# Mutating a minibinder against an AraC-type DNA-binding protein

The target is an AraC-type DNA-binding protein from Cytophagales.

Target sequence: MEEQKPYLQSDLSLSKLAGQLNTSPHHLSQLLNDRLDQSFFDMLATYRVREAQLLLNDPATAHLKIDEIAERVGYNSTSAFHTAFKRLTNQTPAQFRAKGLGQGA

Starting minibinder: SSEELIEALIELAIEGKREIQSEYAEGGGGPRVDEEFLRRAARYYARKFHELAPSLDLEATAEVFFEIFLETLRRLRQ

Structure prediction before any mutation:
Amino acid sequence: MEEQKPYLQSDLSLSKLAGQLNTSPHHLSQLLNDRLDQSFFDMLATYRVREAQLLLNDPATAHLKIDEIAERVGYNSTSAFHTAFKRLTNQTPAQFRAKGLGQGA
Amino acid sequence: SSEELIEALIELAIEGKREIQSEYAEGGGGPRVDEEFLRRAARYYARKFHELAPSLDLEATAEVFFEIFLETLRRLRQ
């Protein structure tokens, strides 16, 4: 079956639960990832990738190179950005931008 | 206390992960371990957690458990 899209919905539920437990989403995701030997709860990467998606599809910033978008959302390494982006969206940033122009339809 | 509830949440998640792994192994690759099974397991463990923390959002808890169990299944199928 297809994987859940996008990971952002699970992050909202995690954030709500973390707030109710009087902890931060970062702390709770870190504990879950460490104790379950899983790394799917990564709030920082999720926020950065979401910001990148907005920049990729915004006409005002659609001219920026992928390297420039990666830098703007906080990555020191374009390779790390591509890895996080693909893991969280199942597409490369370039694929997302190209489809966003047609996917908006 | 919050620390005790967080630890209970984690231990229930571990228990559920182990149940998924066991059911997958017994089913010869897991024909009975599908998305509906994971949803039922997530609700079961969320209800167990809710007994310890009745003020917490049951649905948010269930979604967190479901995501954990879904990732468990994805790893088993690789």

Every structure and binding effect described here is computed, and none has been measured.

## The far end of helix 3

The first mutant, R74S, leaves the modelled interaction about as strong as in the starting design, which serves as the baseline. The binder's Arg74, on helix 3, rests against the target's Glu3, whereas serine finds no lasting partner. The binder shifts, and its Arg75 leaves the target's Gln38. These contacts seem dispensable, and the baseline stays.

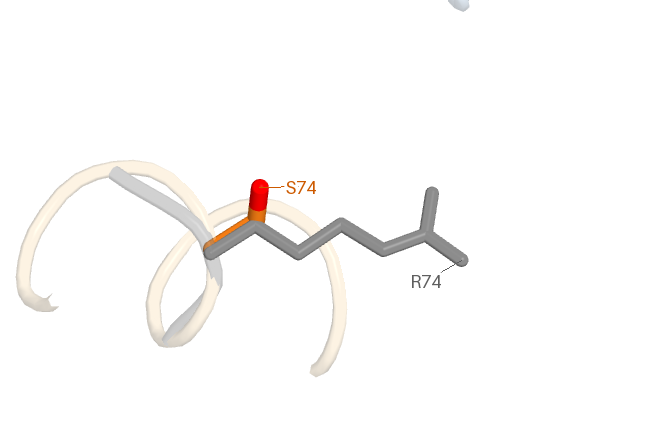
R74S, with the old binder laid onto the new pose and no target residue close enough to draw; close-ups show the old side chain in gray, the new one in orange and target residues in blue. In every panel, a dashed line is a polar contact in that particular model; the text counts only contacts that most of the models share.

E71S, one turn earlier, also makes little difference to the modelled interaction. The binder's Glu71 lies against the target's Gln38, while the shorter serine only grazes the target's Ser39. The glutamate apparently contributes little, and the mutation is not kept.

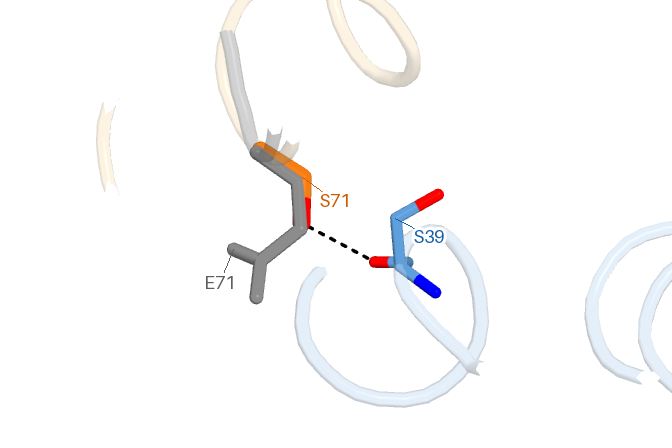
E71S near the target's Ser39, with the old binder laid onto the new pose.

## The first half of helix 1

With L9A, the modelled interaction gets weaker. In the baseline, the binder's Leu9 sits against the target's Leu17, but the alanine mutant cannot be placed reliably on the target. Cutting leucine back to a methyl group probably leaves a gap in a hydrophobic contact. Leu9 stays.

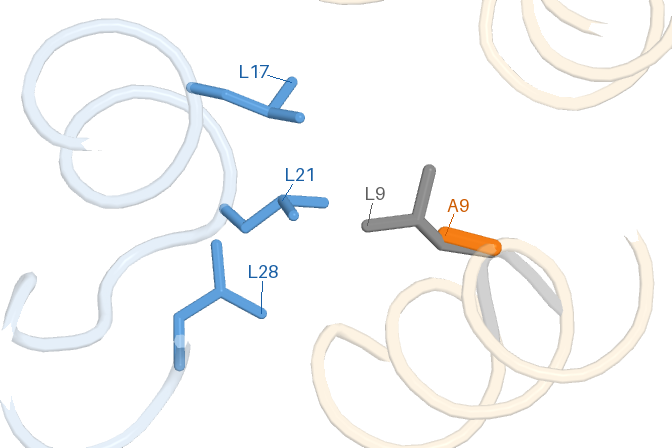
L9A laid onto the baseline's pose, with the target's Leu17, Leu21 and Leu28.

Combining I6A with E71D weakens the modelled interaction too. The binder's Ile6 nestles against the target's Leu21 and Thr23, whereas alanine only brushes the target's Leu21 and Leu31. On helix 3, the new Asp71 hydrogen-bonds to the target's Gln38, which glutamate simply leaned on. Since position 71 tolerates serine, lost hydrophobic bulk at position 6 is the likelier cause, though neither mutation is tested alone. Both are dropped.

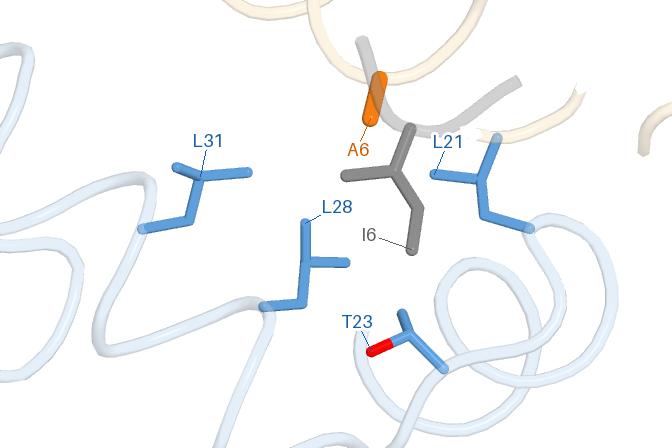
I6A with the target's Leu21, Thr23, Leu28 and Leu31.

I10W gives a weaker modelled interaction. The binder's Ile10 lies along the target's Arg35, close to the target's Leu31 and Leu32. With tryptophan there, no dependable binding position emerges. The large, rigid ring may simply not fit, so isoleucine remains.

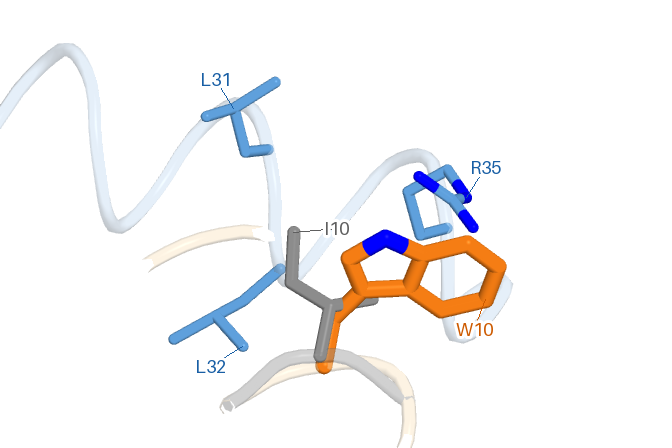
I10W laid onto the baseline's pose, with the target's Leu31, Leu32 and Arg35.

At the start of the helix, S2P leaves the modelled interaction essentially unchanged. The binder's Ser2 hydrogen-bonds to the target's Asn22 and to the backbone of the target's Leu21. Proline gives up those bonds and rests against Asn22. Hydrogen bonds at an interface's edge compete with water and may be worth little, and proline is usually tolerated in a helix's first turn. The baseline keeps serine.

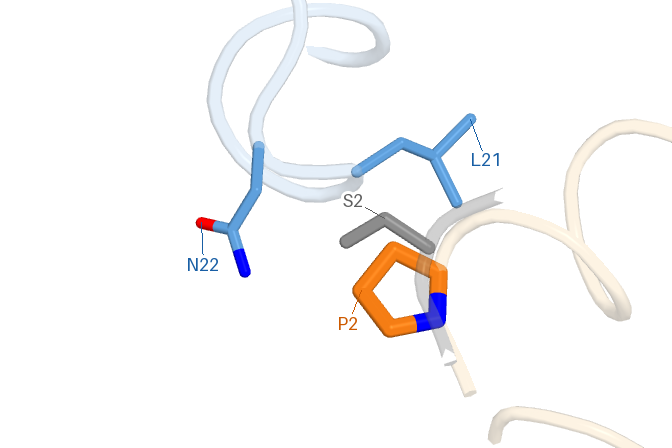
S2P beside the target's Leu21 and Asn22.

When I6D is paired with K17W, the modelled interaction becomes far weaker. The mutant has no convincing placement, so the baseline's contacts are the only guide. Aspartate puts a charge where the binder's Ile6 met the target's Leu21 and Thr23. Tryptophan replaces the binder's Lys17, which hydrogen-bonded to the backbone of the target's Leu36. Either could do harm, and neither is carried forward.

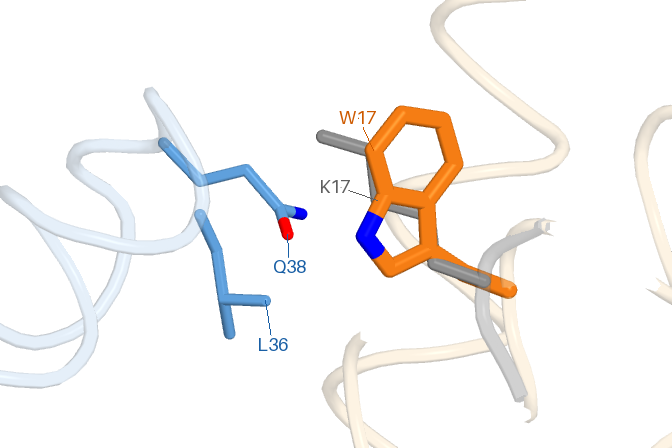
K17W laid onto the baseline's pose, with the target's Leu36 and Gln38.

## Around the target's Leu17 and Ser10

The double mutant L9I and V64T has a modelled interaction on a par with the baseline's. The binder's Ile9 still meets the target's Leu17, as leucine did. On helix 3, Val64 touched the target's Ser13, Leu14 and Leu17, and threonine retains only Leu17.

The binder also moves. Its Ile10 reaches the target's Leu32, its Gln21 reaches Met43, and its Arg75 trades Gln38 for a salt bridge with Asp37, while its Ile14 leaves the target's Leu36. Gains and losses may cancel. The pair is not kept, but it suggests that position 9 accepts another hydrophobic side chain of leucine's size.

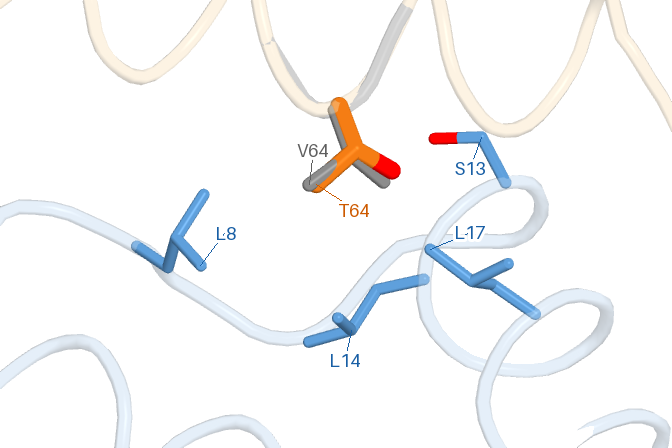
V64T with the target's Leu8, Ser13, Leu14 and Leu17, the old binder laid onto the new pose.

V64L neither strengthens nor weakens the modelled interaction appreciably. The larger leucine keeps the target's Leu17 and exchanges Ser13 and Leu14 for Leu32. The binder's Ala60 moves from the target's Lys16 to Leu17, while the binder's Leu9 loses hold of that same leucine. The added bulk seems to redistribute the packing without improving it, and valine stays.

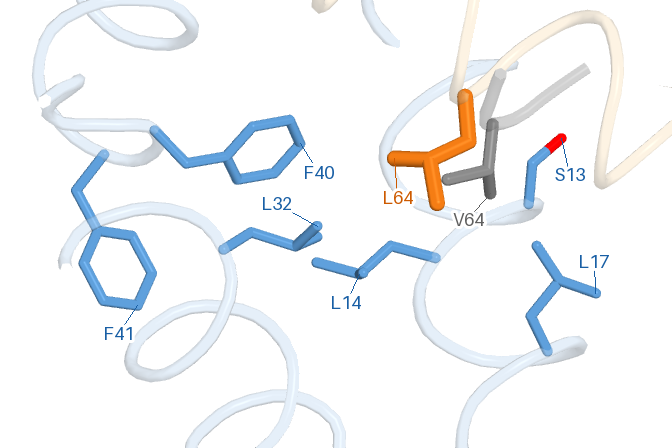
V64L among the target's Ser13, Leu14, Leu17, Leu32, Phe40 and Phe41.

After E67S, the modelled interaction is much the same. The binder's Glu67 lies against the target's Ser10, and serine hydrogen-bonds to it instead. One modest contact apparently substitutes for another, so the baseline stands.

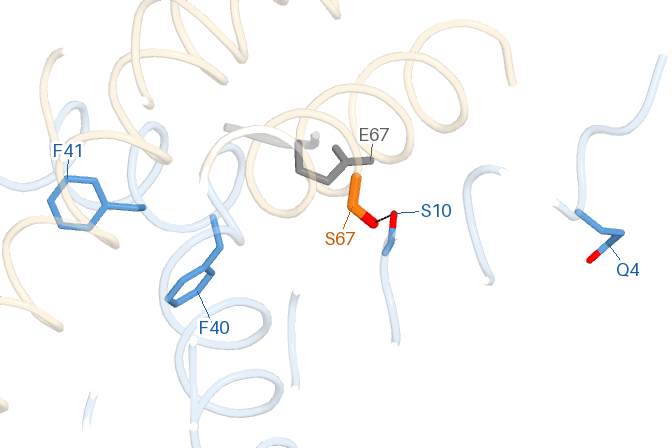
E67S with the target's Gln4, Ser10, Phe40 and Phe41.

## Near the target's Lys16 and Arg35

D57R together with R74Q makes the modelled interaction much weaker, and the mutant finds no trustworthy position on the target. In the baseline, the binder's Asp57, in the loop before helix 3, forms a salt bridge with the target's Lys16 and a backbone hydrogen bond to the target's Gln20. Arginine would set positive charge against positive charge. Glutamine replaces the binder's Arg74, whose contact with the target's Glu3 already looked expendable. That points to D57R, although it is not tested alone. Both are discarded.

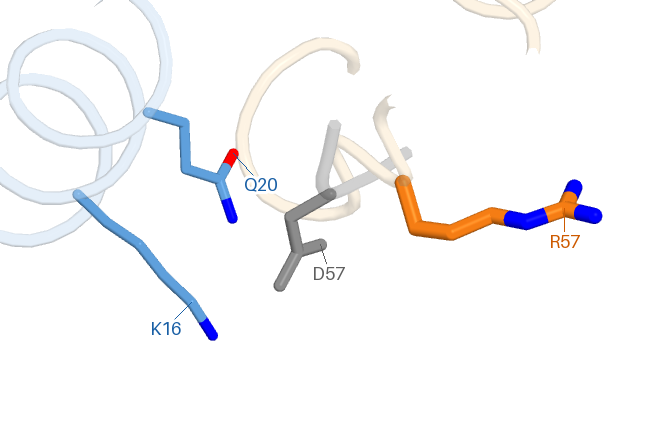
D57R laid onto the baseline's pose, with the target's Lys16 and Gln20.

Back on helix 1, I10E sharply weakens the modelled interaction. Glutamate might seem a natural partner for the target's Arg35, which the binder's Ile10 lies against, yet the mutant's placement becomes uncertain. Isoleucine probably covers the nonpolar stem of that arginine, near the target's leucines, where a charge would be costly to bury. Together with I10W, this suggests a site for a medium-sized hydrophobic residue. Ile10 stays.

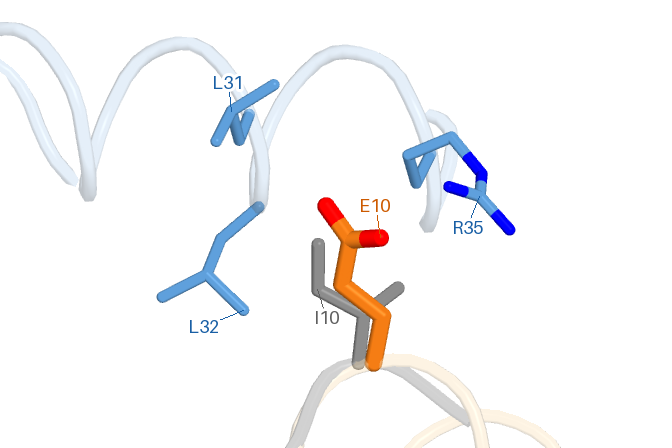
I10E laid onto the baseline's pose, with the target's Leu31, Leu32 and Arg35.

## Position 71 and helix 2

With E71R, the modelled interaction gets stronger. Where the binder's Glu71 leaned on the target's Gln38, arginine hydrogen-bonds to the target's Asn33. Helix 1 gains contacts as well: the binder's Ile14 moves from the target's Leu36 to Ser39, its Lys17 meets Phe40, and its Arg18 meets Met43. The binder's Arg75 lets go of the target's Gln38.

Arginine's length probably lets it reach a partner that serine and aspartate do not, and its charge may suit the neighbourhood of the target's Asp37. This mutant becomes the baseline.

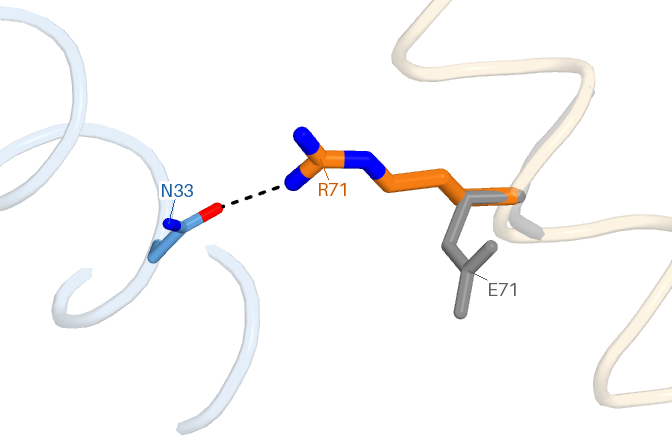
E71R with the target's Asn33, the old binder laid onto the new pose.

R47E, on the binder's helix 2, has no clear effect on the modelled interaction. Neither arginine nor glutamate makes a persistent contact with the target, which probably explains why reversing the charge matters so little. It is not adopted.

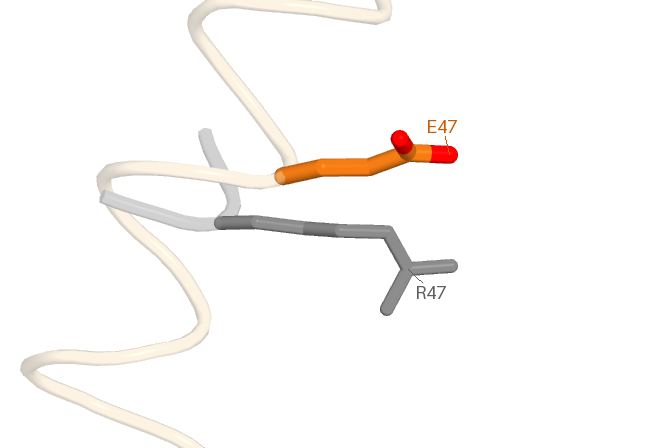
R47E, with no target residue close enough to draw.

## Around the target's Phe40

The modelled interaction holds roughly steady with Q21M. The binder's Gln21, late in helix 1, already lies against the target's Phe40 and Met43. Methionine keeps both and adds the target's Leu44, while the binder's Leu76 also reaches Phe40. A nonpolar side chain looks well suited to this patch, but the extra contacts bring no clear gain, and the baseline is unchanged.

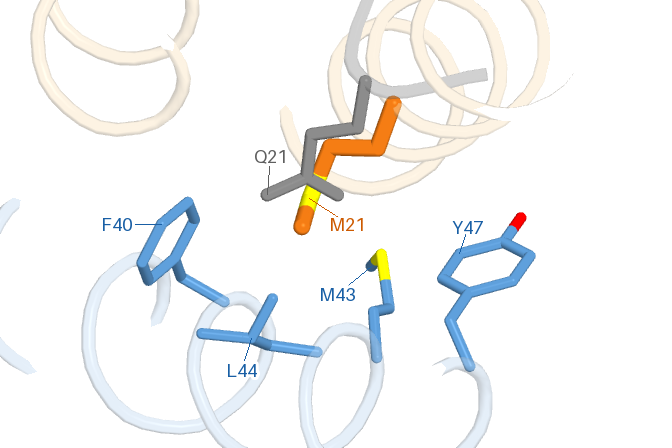
Q21M with the target's Phe40, Met43, Leu44 and Tyr47.

K17Q strengthens the modelled interaction. Like the lysine before it, the binder's Gln17 hydrogen-bonds to the backbone of the target's Leu36 and sits against Leu36 and Phe40, so its own contacts do not explain the gain. Perhaps a neutral amide is easier to bury there than a charge. Elsewhere, the binder's Leu9 reaches the target's Leu28, its Glu63 touches Gln9, and its Gln21 hydrogen-bonds to the backbone of Phe40. K17Q joins E71R in the baseline.

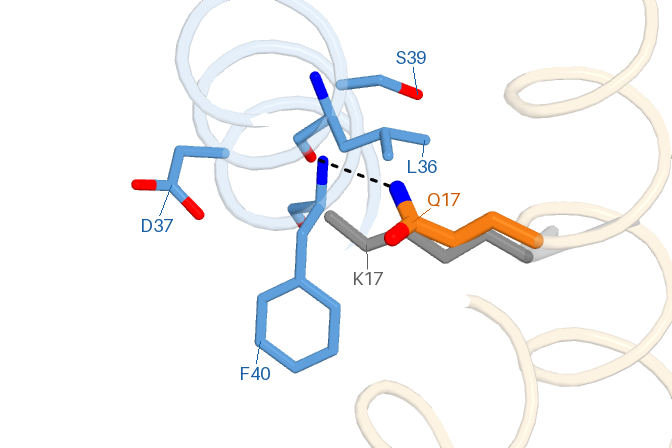
K17Q with the target's Leu36, Asp37, Ser39 and Phe40.

Q21M returns alongside A53D, and the modelled interaction grows stronger. The binder's Met21 gives up glutamine's hydrogen bond to the backbone of the target's Phe40, keeps contact with Phe40 and Met43, and adds Leu44. Position 53, in the loop before helix 3, has no regular target partner as either alanine or aspartate.

Other contacts rearrange. The binder's Ala13 meets the target's Leu36, its Ser55 makes a backbone hydrogen bond to Gln20, and its Arg71 forms a salt bridge with Asp37. Meanwhile its Leu56 leaves the target's Leu21, and its Glu63 leaves Gln9. Q21M alone made little difference on an earlier baseline, and A53D is never tested alone, so the credit belongs to the pair. Both are kept.

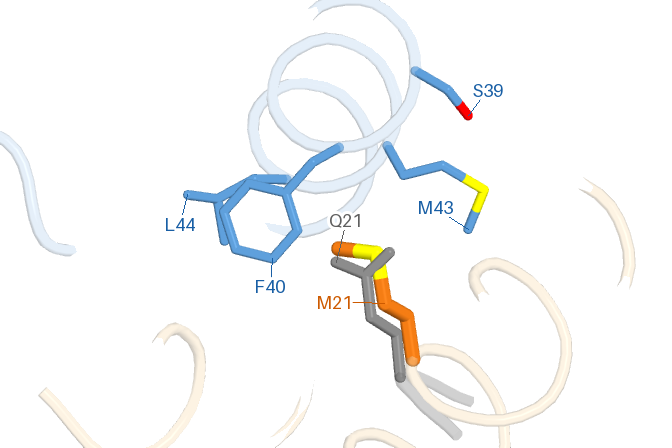
Q21M with the target's Ser39, Phe40, Met43 and Leu44.

## What the target wants from a binder

The best design carries K17Q, Q21M, A53D and E71R. Its modelled interaction is far stronger than the starting design's, and its interface is predicted with confidence.

Final minibinder: SSEELIEALIELAIEGQREIMSEYAEGGGGPRVDEEFLRRAARYYARKFHELDPSLDLEATAEVFFEIFLRTLRRLRQ

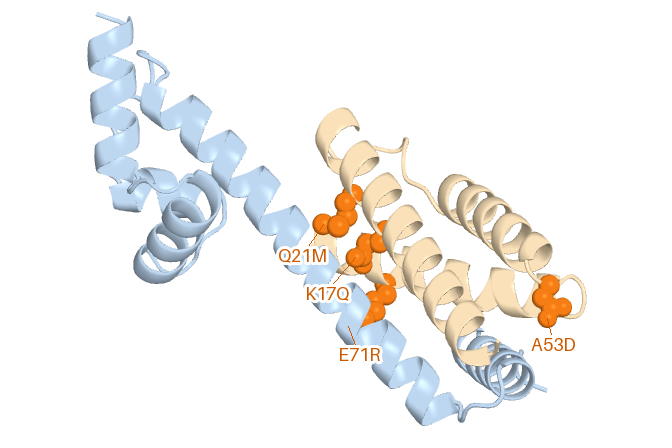
The final complex, with the target in pale blue, the binder in pale orange and the side chains that differ from the start as orange spheres.

The predictions favor medium-sized hydrophobic side chains along the binder's helix 1: Ile6 against the target's Leu21 and Thr23, Leu9 against Leu17 and Leu28, and Ile10 against Arg35. Further along, they favor a neutral glutamine at position 17, hydrogen-bonded to the backbone of the target's Leu36. Methionine at position 21 fits the target's Phe40, Met43 and Leu44, though its predicted benefit appears only with Asp53 and Gln17 present.

Charge is favored where it has a suitable partner, with the binder's Asp57 facing the target's Lys16 and its Arg71 reaching Asn33 and Asp37. Binder positions 2, 47, 64, 67 and 74 tolerate substitution without a predicted gain.

The clearest things to avoid in the binder are alanine at position 9 and tryptophan or glutamate at position 10. Less certainly, because the evidence comes from double mutants, the predictions also disfavor a small or charged residue at position 6, tryptophan at position 17 and a positive charge at position 57.